# A minibinder at the arginine of a bacterial prolyl isomerase

An arginine projected from a β-strand at the heart of the binding site, its charged tip beside a patch of aromatic and aliphatic side chains. It belonged to the target, a bacterial peptidyl-prolyl cis-trans isomerase, and the binder facing it was a helical protein of 74 residues. Every structure and effect on binding described here was a model's plausible estimate, and none was measured.

Target: MGFIQDPLYTPTYEVIGDEVAVFDTSRGTIRVRLDGDGAPVHVANFCELATGGFYDGLKFHRYVPGFVIQGGCPNTREMSPEDVAAGRVGPTGRPGTGGPGYRIREEYSTNPRNSHEDRALAMARSMDPNSAGSQFYFCLGPQHGLDSGYTVFGQTVEGGDVIGELRQGDVINAVRIEHERA

Starting binder: MKFTKKDLEILKESLEEAKDFKDVDDVIEVIERRFGLSKKEFNVKFFFLDLEFYDFVYNKKGIDILEVINEYSK

The predicted pose of the binder on its target:
């Protein structure tokens, strides 16, 4: 994130519209229905990263009570859960400053259904609207103040209680993509 | 969501007032008060600043955050 001069990227993953992200976390399983109609670029990007193993072993690094729980920074990969929980700097950089080497365009302005409902899955970014990469967050309660500035690309359908238990240092063991119509 | 020149001055004054605080929540309360923000408004206005913001406020003086915001606001 930060001041990134990374190129804009259009993911090539084929979004079908029935994608479900399955997070295997240190606190349990979370299932999220992804919104391929409202945020096709964000869904394609997330699926491409997940199926490529990008999220495997990353830790949630930012917990703001009553607001969000955030993860997806590759700088947490080589850190222990305890070091991330303690807010330490890792061997590849500070948690929160990393991404996948590219940026994707925002999709909140073109989606009239963009809405930060409780347990929504949305994409973090730096100050540039088109600076989303790999970092994502779950809403801890409704967060509609973010609706005009951050892209929502999924809604949790199972594991909302697991989301509530997540803290800094908790591990993403894997993220898999399932299809509801399969 | 843009930080104006006035916003940067208010942020600088807030960090100077809170420079010796050890609890990040107390520093945030000073920022909220000086900006006239509720906790929800603070979370939204400063959301693009993540762990680096909290680490900066808690462990360092406000100079680095102001430099980051200044560079991005150009």
């Amino acid at each position: 994130m930060g001041f990134i001069q990374d190129p804009l990227y259009t993911p090539t993953y084929e979004v079908i519209g029935d994608e479900v992200a399955v997070f295997d976390t240190s606190r349990g399983t979370i299932r999220v229905r992804l919104d391929g109609d409202g945020a096709p670029v964000h869904v394609a990007n997330f699926c491409e990263l997940a199926t490529g193993g990008f999220y495997d072993g990353l830790k949630f690094h930012r917990y703001v009570p009553g607001f969000v729980i955030q993860g997806g920074c590759p700088n947490t990969r080589e850190m222990s859960p305890e070091d991330v929980a303690a807010g330490r700097v890792g061997p590849t950089g500070r948690p929160g400053t990393g991404g996948p080497g590219y940026r994707i365009r925002e999709e909140y302005s073109t989606n009239p259904r963009n809405s930060h409902e409780d347990r929504a899955l949305a994409m973090a970014r730096s100050m540039d609207p088109n600076s989303a990469g790999s970092q994502f967050y779950f809403c801890l309660g409704p967060q509609h103040g973010l609706d005009s500035g951050y892209t929502v690309f999924g809604q949790t359908v199972e594991g909302g209680d697991v989301i509530g238990e997540l803290r800094q240092g908790d591990v993403i063991n894997a993220v898999r993509i399932e299809h509801e119509r399969a | 969501m843009k930080f104006t020149k006035k916003d940067l001055e208010i942020l600088k004054e807030s960090l100077e007032e809170a420079k010796d605080f050890k609890d990040v929540d107390d520093v945030i309360e000073v920022i909220e008060r000086r900006f006239g923000l509720s906790k929800k408004e603070f979370n939204v206005k400063f959301f693009f600043l993540d762990l680096e913001f909290y680490d900066f406020v808690y462990n360092k003086k406000g100079i680095d955050i102001l430099e980051v915001i200044n560079e991005y606001s150009k």

Each variant was made from the current lead, initially the starting binder, and compared with it.

## The central loop and its neighbors

The first substitution, L49F, replaced a binder loop leucine that only grazed the target's arginine, R62. Predicted affinity was essentially unchanged, and the leucine stayed. The new ring lay against the target's M127, a contact that apparently added little.

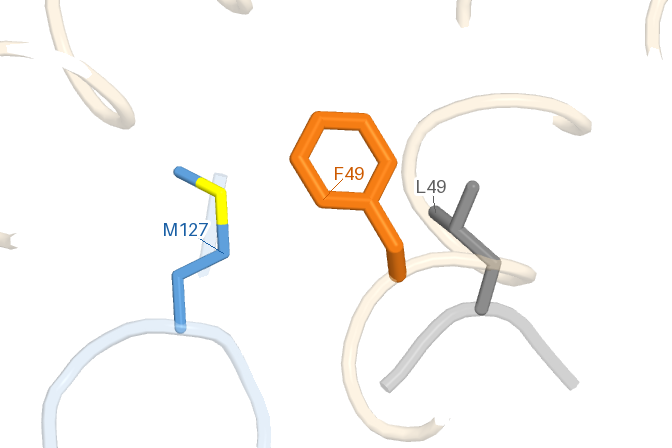
L49F beside target M127, with the old side chain gray, the new one orange and target residues blue, as in all close-ups. Each close-up shows one of several predicted models, with close polar atoms joined by dashes; the text goes by what most predictions agree on, which may be fewer bonds.

S38N, F47L, F48A and V68I came together. Binder F47 had nestled among the target's R62, F67, V68, Y137, L146 and Y150, its backbone hydrogen-bonded to R62. Binder F48 had covered target S126 and M127, while S38 and V68 of the binder lacked lasting contacts. The variant was predicted to bind far worse and could not be placed reliably. Leucine may have underfilled the ring's pocket, though no substitution could be blamed individually.

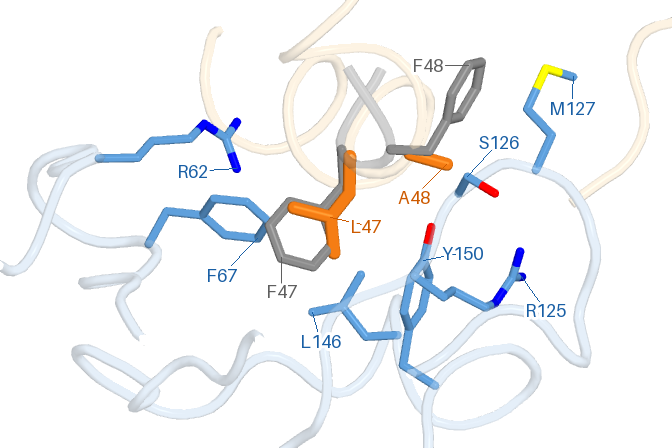
F47L and F48A among target R62, F67, S126, M127, L146 and Y150.

Another variant combined F46M, D50E, E71Q and Y72H. Binder F46 had brushed target R62, D50 had rested against it, E71 had been free, and Y72 had lain on target M127 and D128. Predicted affinity fell sharply, leaving no trustworthy arrangement of the complex. Histidine, smaller and more polar than tyrosine, may have covered the methionine poorly.

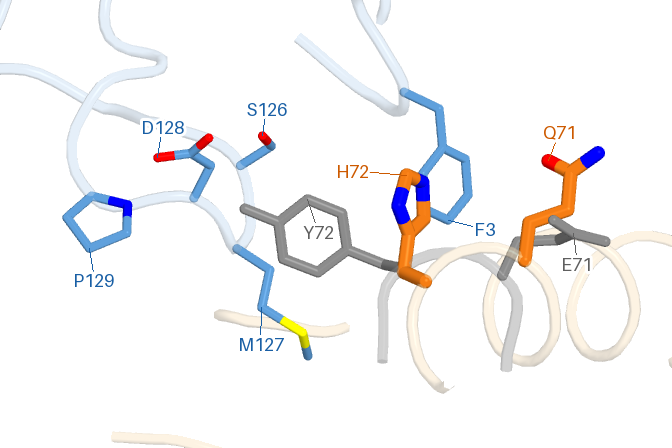
Y72H and E71Q, laid onto the earlier design's pose, near target M127, D128 and P129.

F46V, F47L, E71K and Y72H revisited binder positions by target R62 (46), in the aromatic pocket (47), out of contact (71) and over target M127 (72). By the model, this variant was much less likely to bind. Its docking was uncertain, perhaps because separate patches lost their rings at once.

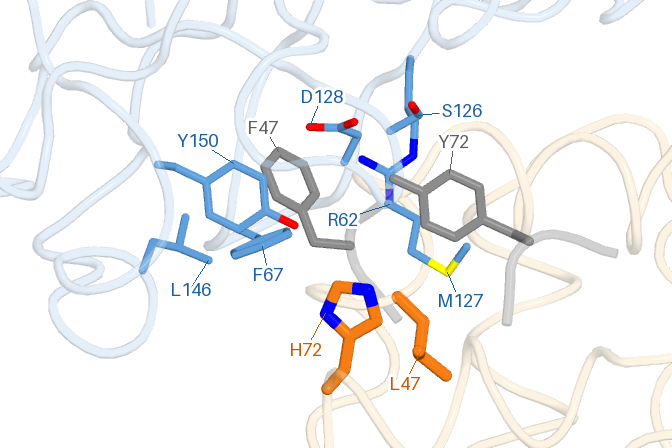
F47L and Y72H with target R62, F67, M127, D128 and Y150.

F46Y, F48Y, Y54F and Y72F only added or removed hydroxyl groups. The old binder rings had skimmed target R62 and V64 (46 and 54) or leaned on the target's M127 loop (48 and 72). The set was predicted to destabilize the complex severely, and no dependable pose emerged. Burying a hydroxyl without a partner can be costly, but the cause here remained unresolved.

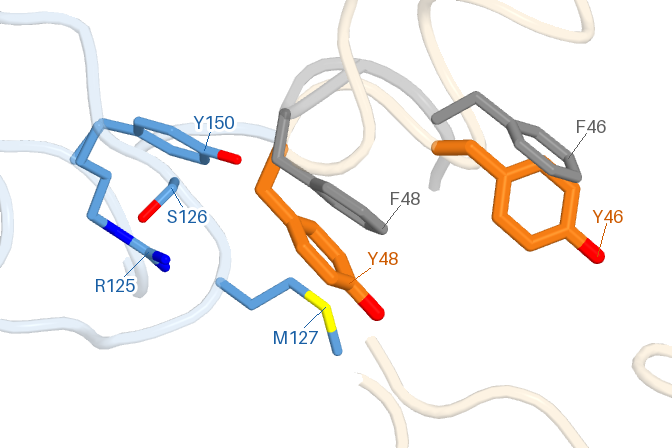
F48Y and F46Y near target R125, S126, M127 and Y150.

F48A was then made alone, removing the binder ring that lay on target S126 and M127. It was predicted to bind far better and became the current lead. Alanine kept both contacts, and its backbone gained a hydrogen bond to target Y150. Binder L49 and V68 also settled against target M127. The ring had probably held the surfaces apart, and the earlier loss in a variant containing F48A now pointed to the accompanying substitutions.

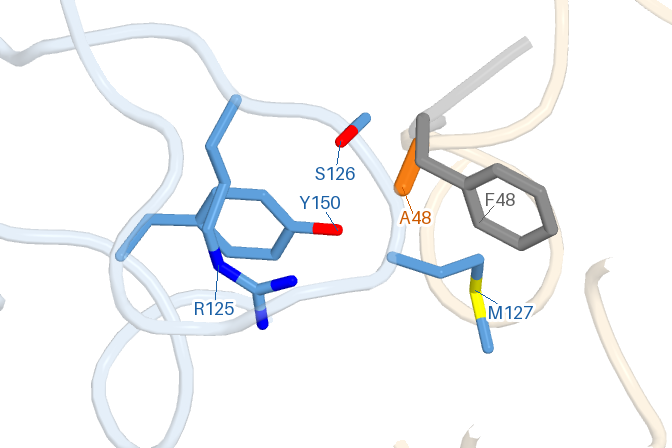
F48A beside target R125, S126, M127 and Y150.

## Helix 4 and the rim of the site

M1L, N43Y, Y54W and N59S followed. In the lead, binder M1 had grazed target G145, N43 had rested on target F67, and N59 had brushed target R94. Binder Y54 had lain against R94, hydrogen-bonding to it and to the backbone of target G87. Predicted affinity dropped steeply, with no credible docking. Extra bulk at 43 or 54 may have crowded the interface.

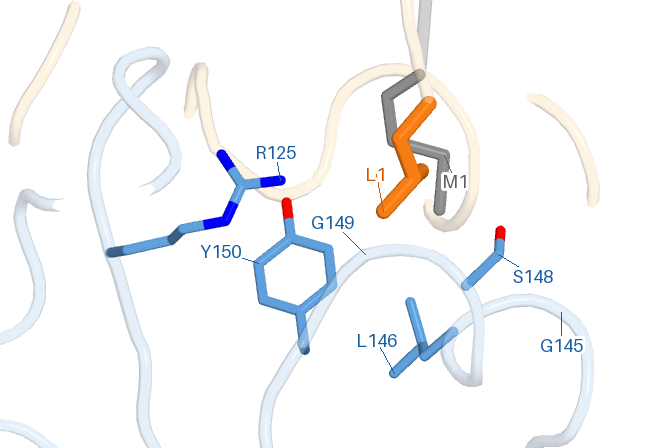
M1L near target R125, G145, L146, G149 and Y150.

F3S, D50E, Y54I and E67D altered binder F3, which touched target M127; D50, salt-bridged to target R62; Y54, bonded to target G87 and R94; and the unengaged E67. The variant was predicted to bind worse. Glutamate at 50 preserved the salt bridge, but binder S3, I54 and D67 made no persistent contact. Losing the ring on the methionine, or the tyrosine's bonds with nothing in their place, could have explained the decline.

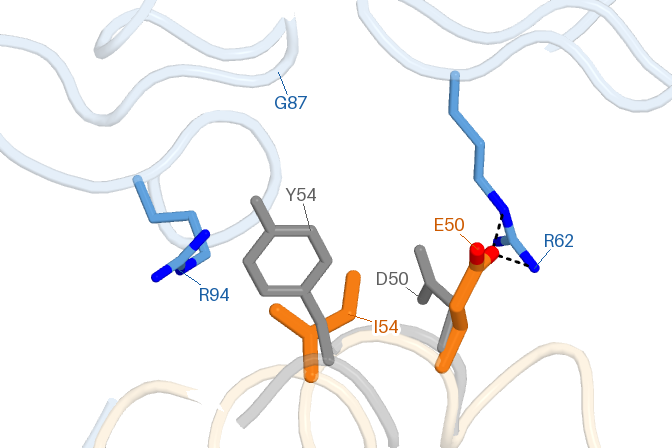
D50E and Y54I with target R62, G87 and R94.

D50V, L51D, Y54E and N59E reworked the binder's helix 4. D50 had paired with target R62, L51 had lain along target G96 and T97, and Y54 and N59 had met target R94, the latter only lightly. Predicted affinity increased, and all were carried forward. Binder V50 still touched R62 without a salt bridge, and D51 kept T97. Binder E54 formed a salt bridge with R94, which E59 just reached. Acidic groups plausibly suited this exposed arginine, although no substitution was tested alone.

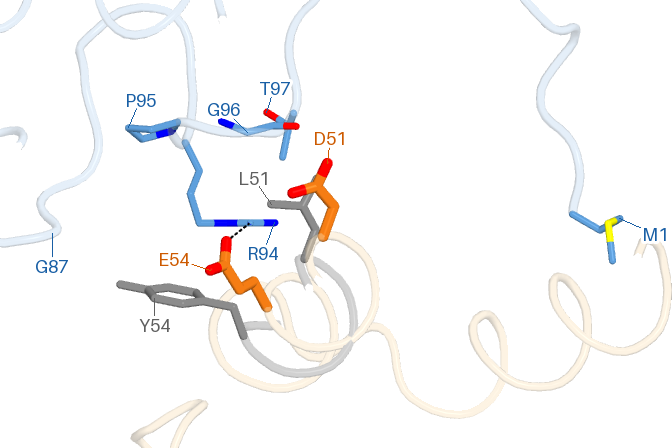
L51D and Y54E near target G87, R94, P95, G96 and T97.

## The aromatic pocket and helix 3

N43E, F47Q, A48K and E71V changed binder N43 on target F67, F47 in the pocket, A48 by target S126, M127 and Y150, and the free E71. The model judged binding far less likely and found no convincing pose. Glutamine would have put a polar amide in a greasy hollow, and lysine a long charged chain where alanine had fitted closely.

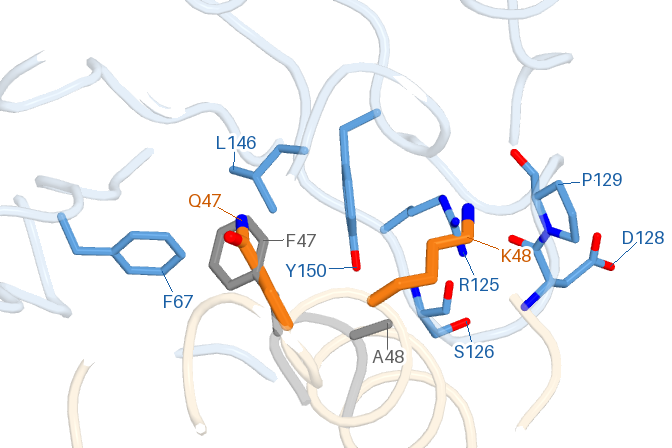
F47Q and A48K, laid onto the earlier design's pose, near target F67, R125, S126, L146 and Y150.

V44S, A48Q, D55Q and V68R replaced binder V44 on target G145 and L146, A48 against the target's M127 loop, D55 paired with target R94, and V68 on M127. A large destabilization of the complex was predicted, and the binder's position was undetermined. Polar groups on nonpolar patches and renewed bulk at 48 were both reasonable suspects.

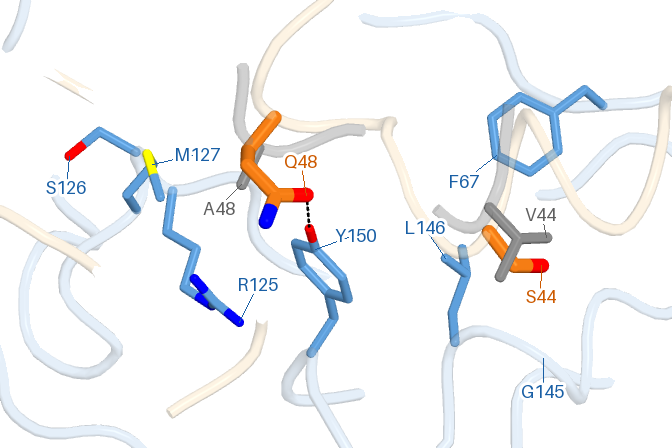
A48Q and V44S with target S126, M127, G145, L146 and Y150.

K40N exchanged a lysine in the binder's helix 3 that had no regular partner. The variant was predicted to bind about as well and was not adopted. Asparagine only skimmed target F67 and Q143, presumably too lightly to matter.

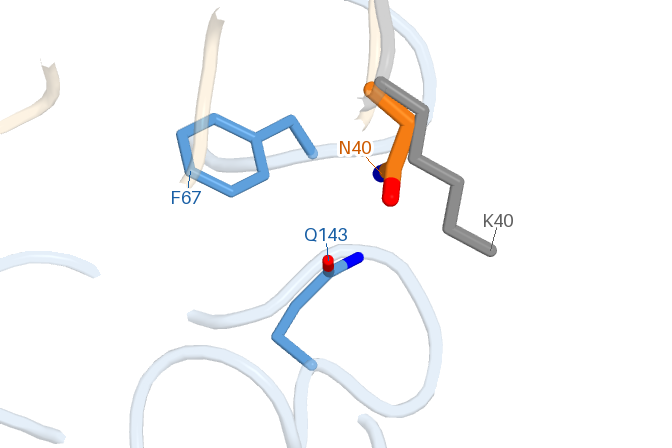
K40N near target F67 and Q143.

N43D, F47L, E59G and E71L affected binder N43 on target F67, F47 in the pocket, E59 at the edge of target R94, and the uninvolved E71. Binding was predicted to be much worse, with no reliable placement. Every variant lacking F47 had fared this way, which suggested that the ring was an anchor, though it was never replaced alone. Glycine could also have weakened helix 4.

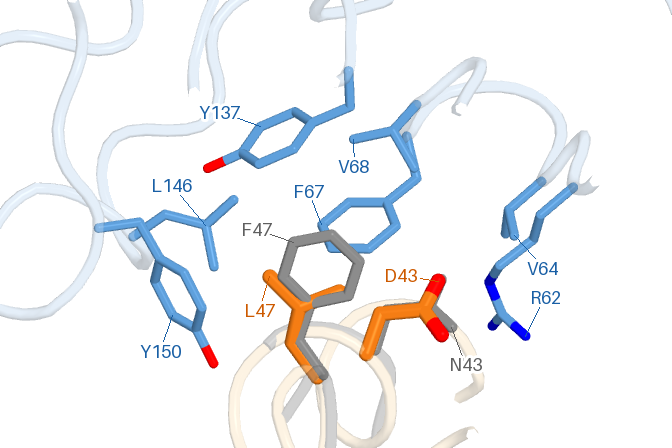
F47L and N43D, laid onto the earlier design's pose, among target R62, F67, V68, Y137, L146 and Y150.

## Around the target's methionine loop

L8I, A48P, D51Q and E54D came next. Binder L8 had made no contact, A48 had hydrogen-bonded to target Y150, D51 had touched target T97, and E54 had paired with target R94. Predicted affinity decreased greatly. Proline still met target S126 and M127 but lost the hydrogen bond, possibly because it lacks a backbone NH, and the shorter D54 lost R94. Binder Q51 bonded to the backbone of target P95 and touched G96 and T97, while binder Y72 reached target F3, evidently without compensating.

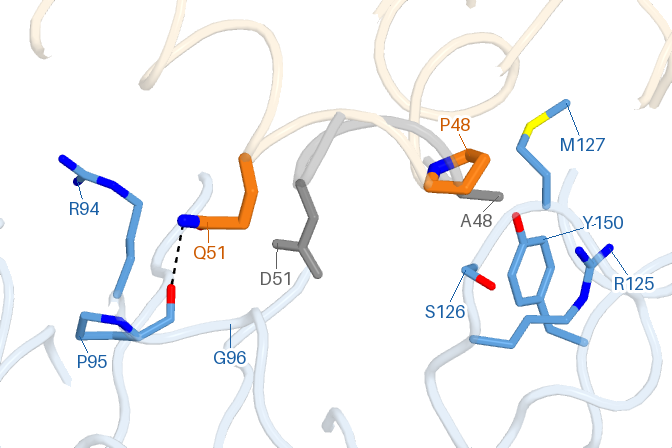
A48P and D51Q near target P95, G96, S126, M127 and Y150.

In the variant with S14A, D55Q, V68I and I69V, binder S14 and I69 had been clear of the target, D55 had been salt-bridged to target R94, and V68 had touched target M127. The set was predicted to stabilize the complex and became the current lead. Binder I68 spanned target F3 and M127, and V69 brushed M127. Binder Q55 gave up the salt bridge and just reached target T97, while E54 no longer lay against R94. Fuller nonpolar coverage may have outweighed these losses, or A14 may have steadied helix 1.

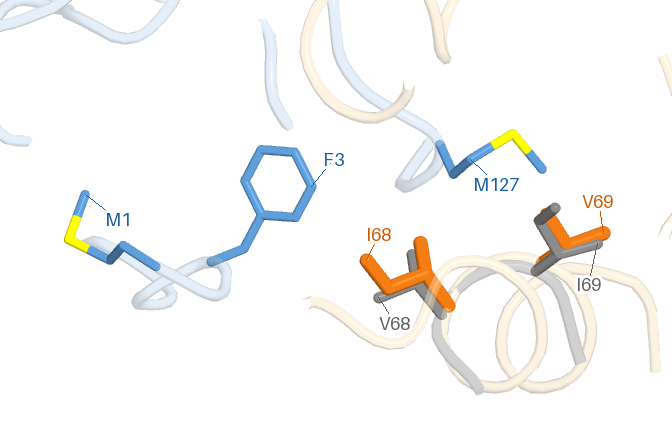
V68I and I69V with target M1, F3 and M127.

A48P, V50E, I68V and S73L altered binder A48, bonded to target Y150; V50, on target R62; I68, across target F3 and M127; and S73, at the fringe of M127. The variant was far less likely to bind, by the model. Binder E50 gained a salt bridge to R62, but P48 again lacked the hydrogen bond, V68 kept only a faint touch on M127, and L73 made none. The charge pair seemingly could not replace a close fit.

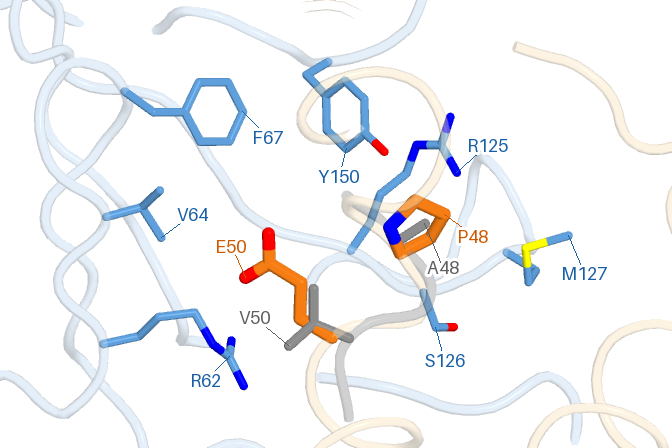
A48P and V50E near target R62, S126, M127 and Y150.

## Outlying positions on helices 4 and 5

F56L replaced a binder residue with no sustained target contact. Predicted affinity held level, and the lead was retained. Leucine also stayed clear, while binder Q55 took over target T97 from D51 and binder E59 settled on target R94, shifts that may have balanced out.

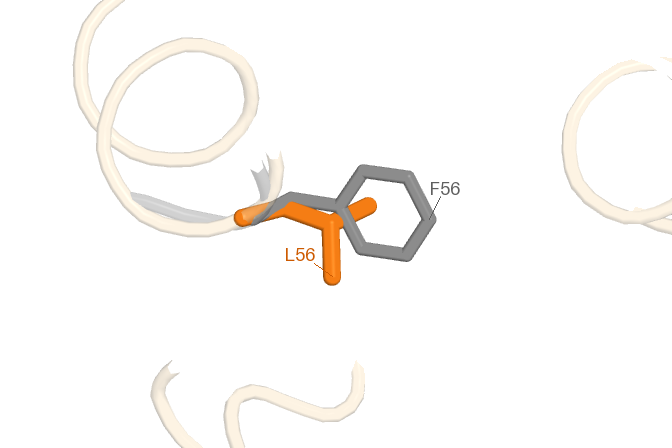
F56L, with no target residue close enough to be drawn.

N70E added a charge at a position on the binder's helix 5 that had not engaged the target. The variant was predicted to bind neither better nor worse and was set aside. Glutamate likewise found no partner, the probable reason for its neutrality.

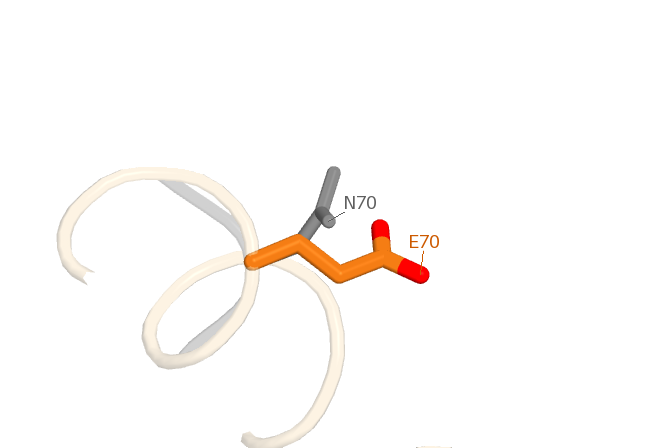
N70E, too far from the target for any of its residues to be drawn.

## The assembled interface

The best design carried S14A, F48A, D50V, L51D, Y54E, D55Q, N59E, V68I and I69V. It was predicted to bind far better than the starting binder, with a confidently modelled interface.

Final binder: MKFTKKDLEILKEALEEAKDFKDVDDVIEVIERRFGLSKKEFNVKFFALVDEFEQFVYEKKGIDILEIVNEYSK

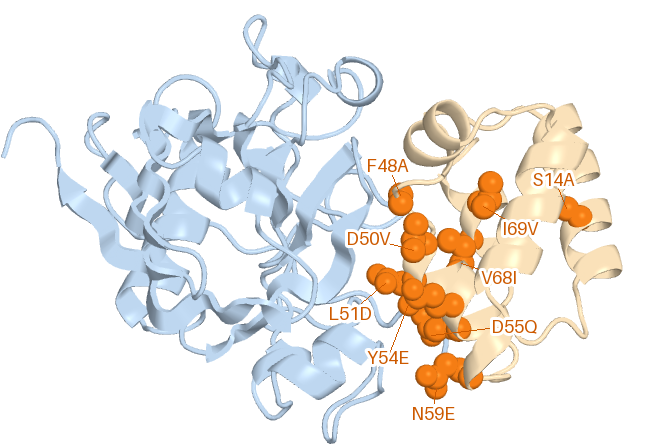
The final complex, with the target pale blue, the binder pale orange and side chains that differ from the start as orange spheres.

The predictions favored phenylalanine at binder position 47, filling the pocket of target R62, F67, V68, Y137, L146 and Y150. Beside it they favored alanine at 48, small enough to allow a backbone hydrogen bond to target Y150, and the only gain traced to a single substitution. Binder F3, L49, I68 and Y72 gave target M127 a largely nonpolar surround, while binder N43, V44 and M1 rested on target F67, G145 and Y150, respectively.

Target R62 did not appear to need an acidic partner, since valine served at binder position 50. The rim accepted acids: in the final model, binder D51 lay on target G96 and T97, and binder E59 paired with target R94, against which binder Y58 also rested. Mostly on the evidence of combined substitutions, the predictions argued against smaller or polar residues at 47, bulk or proline at 48, and stripping the nonpolar cover from target M127.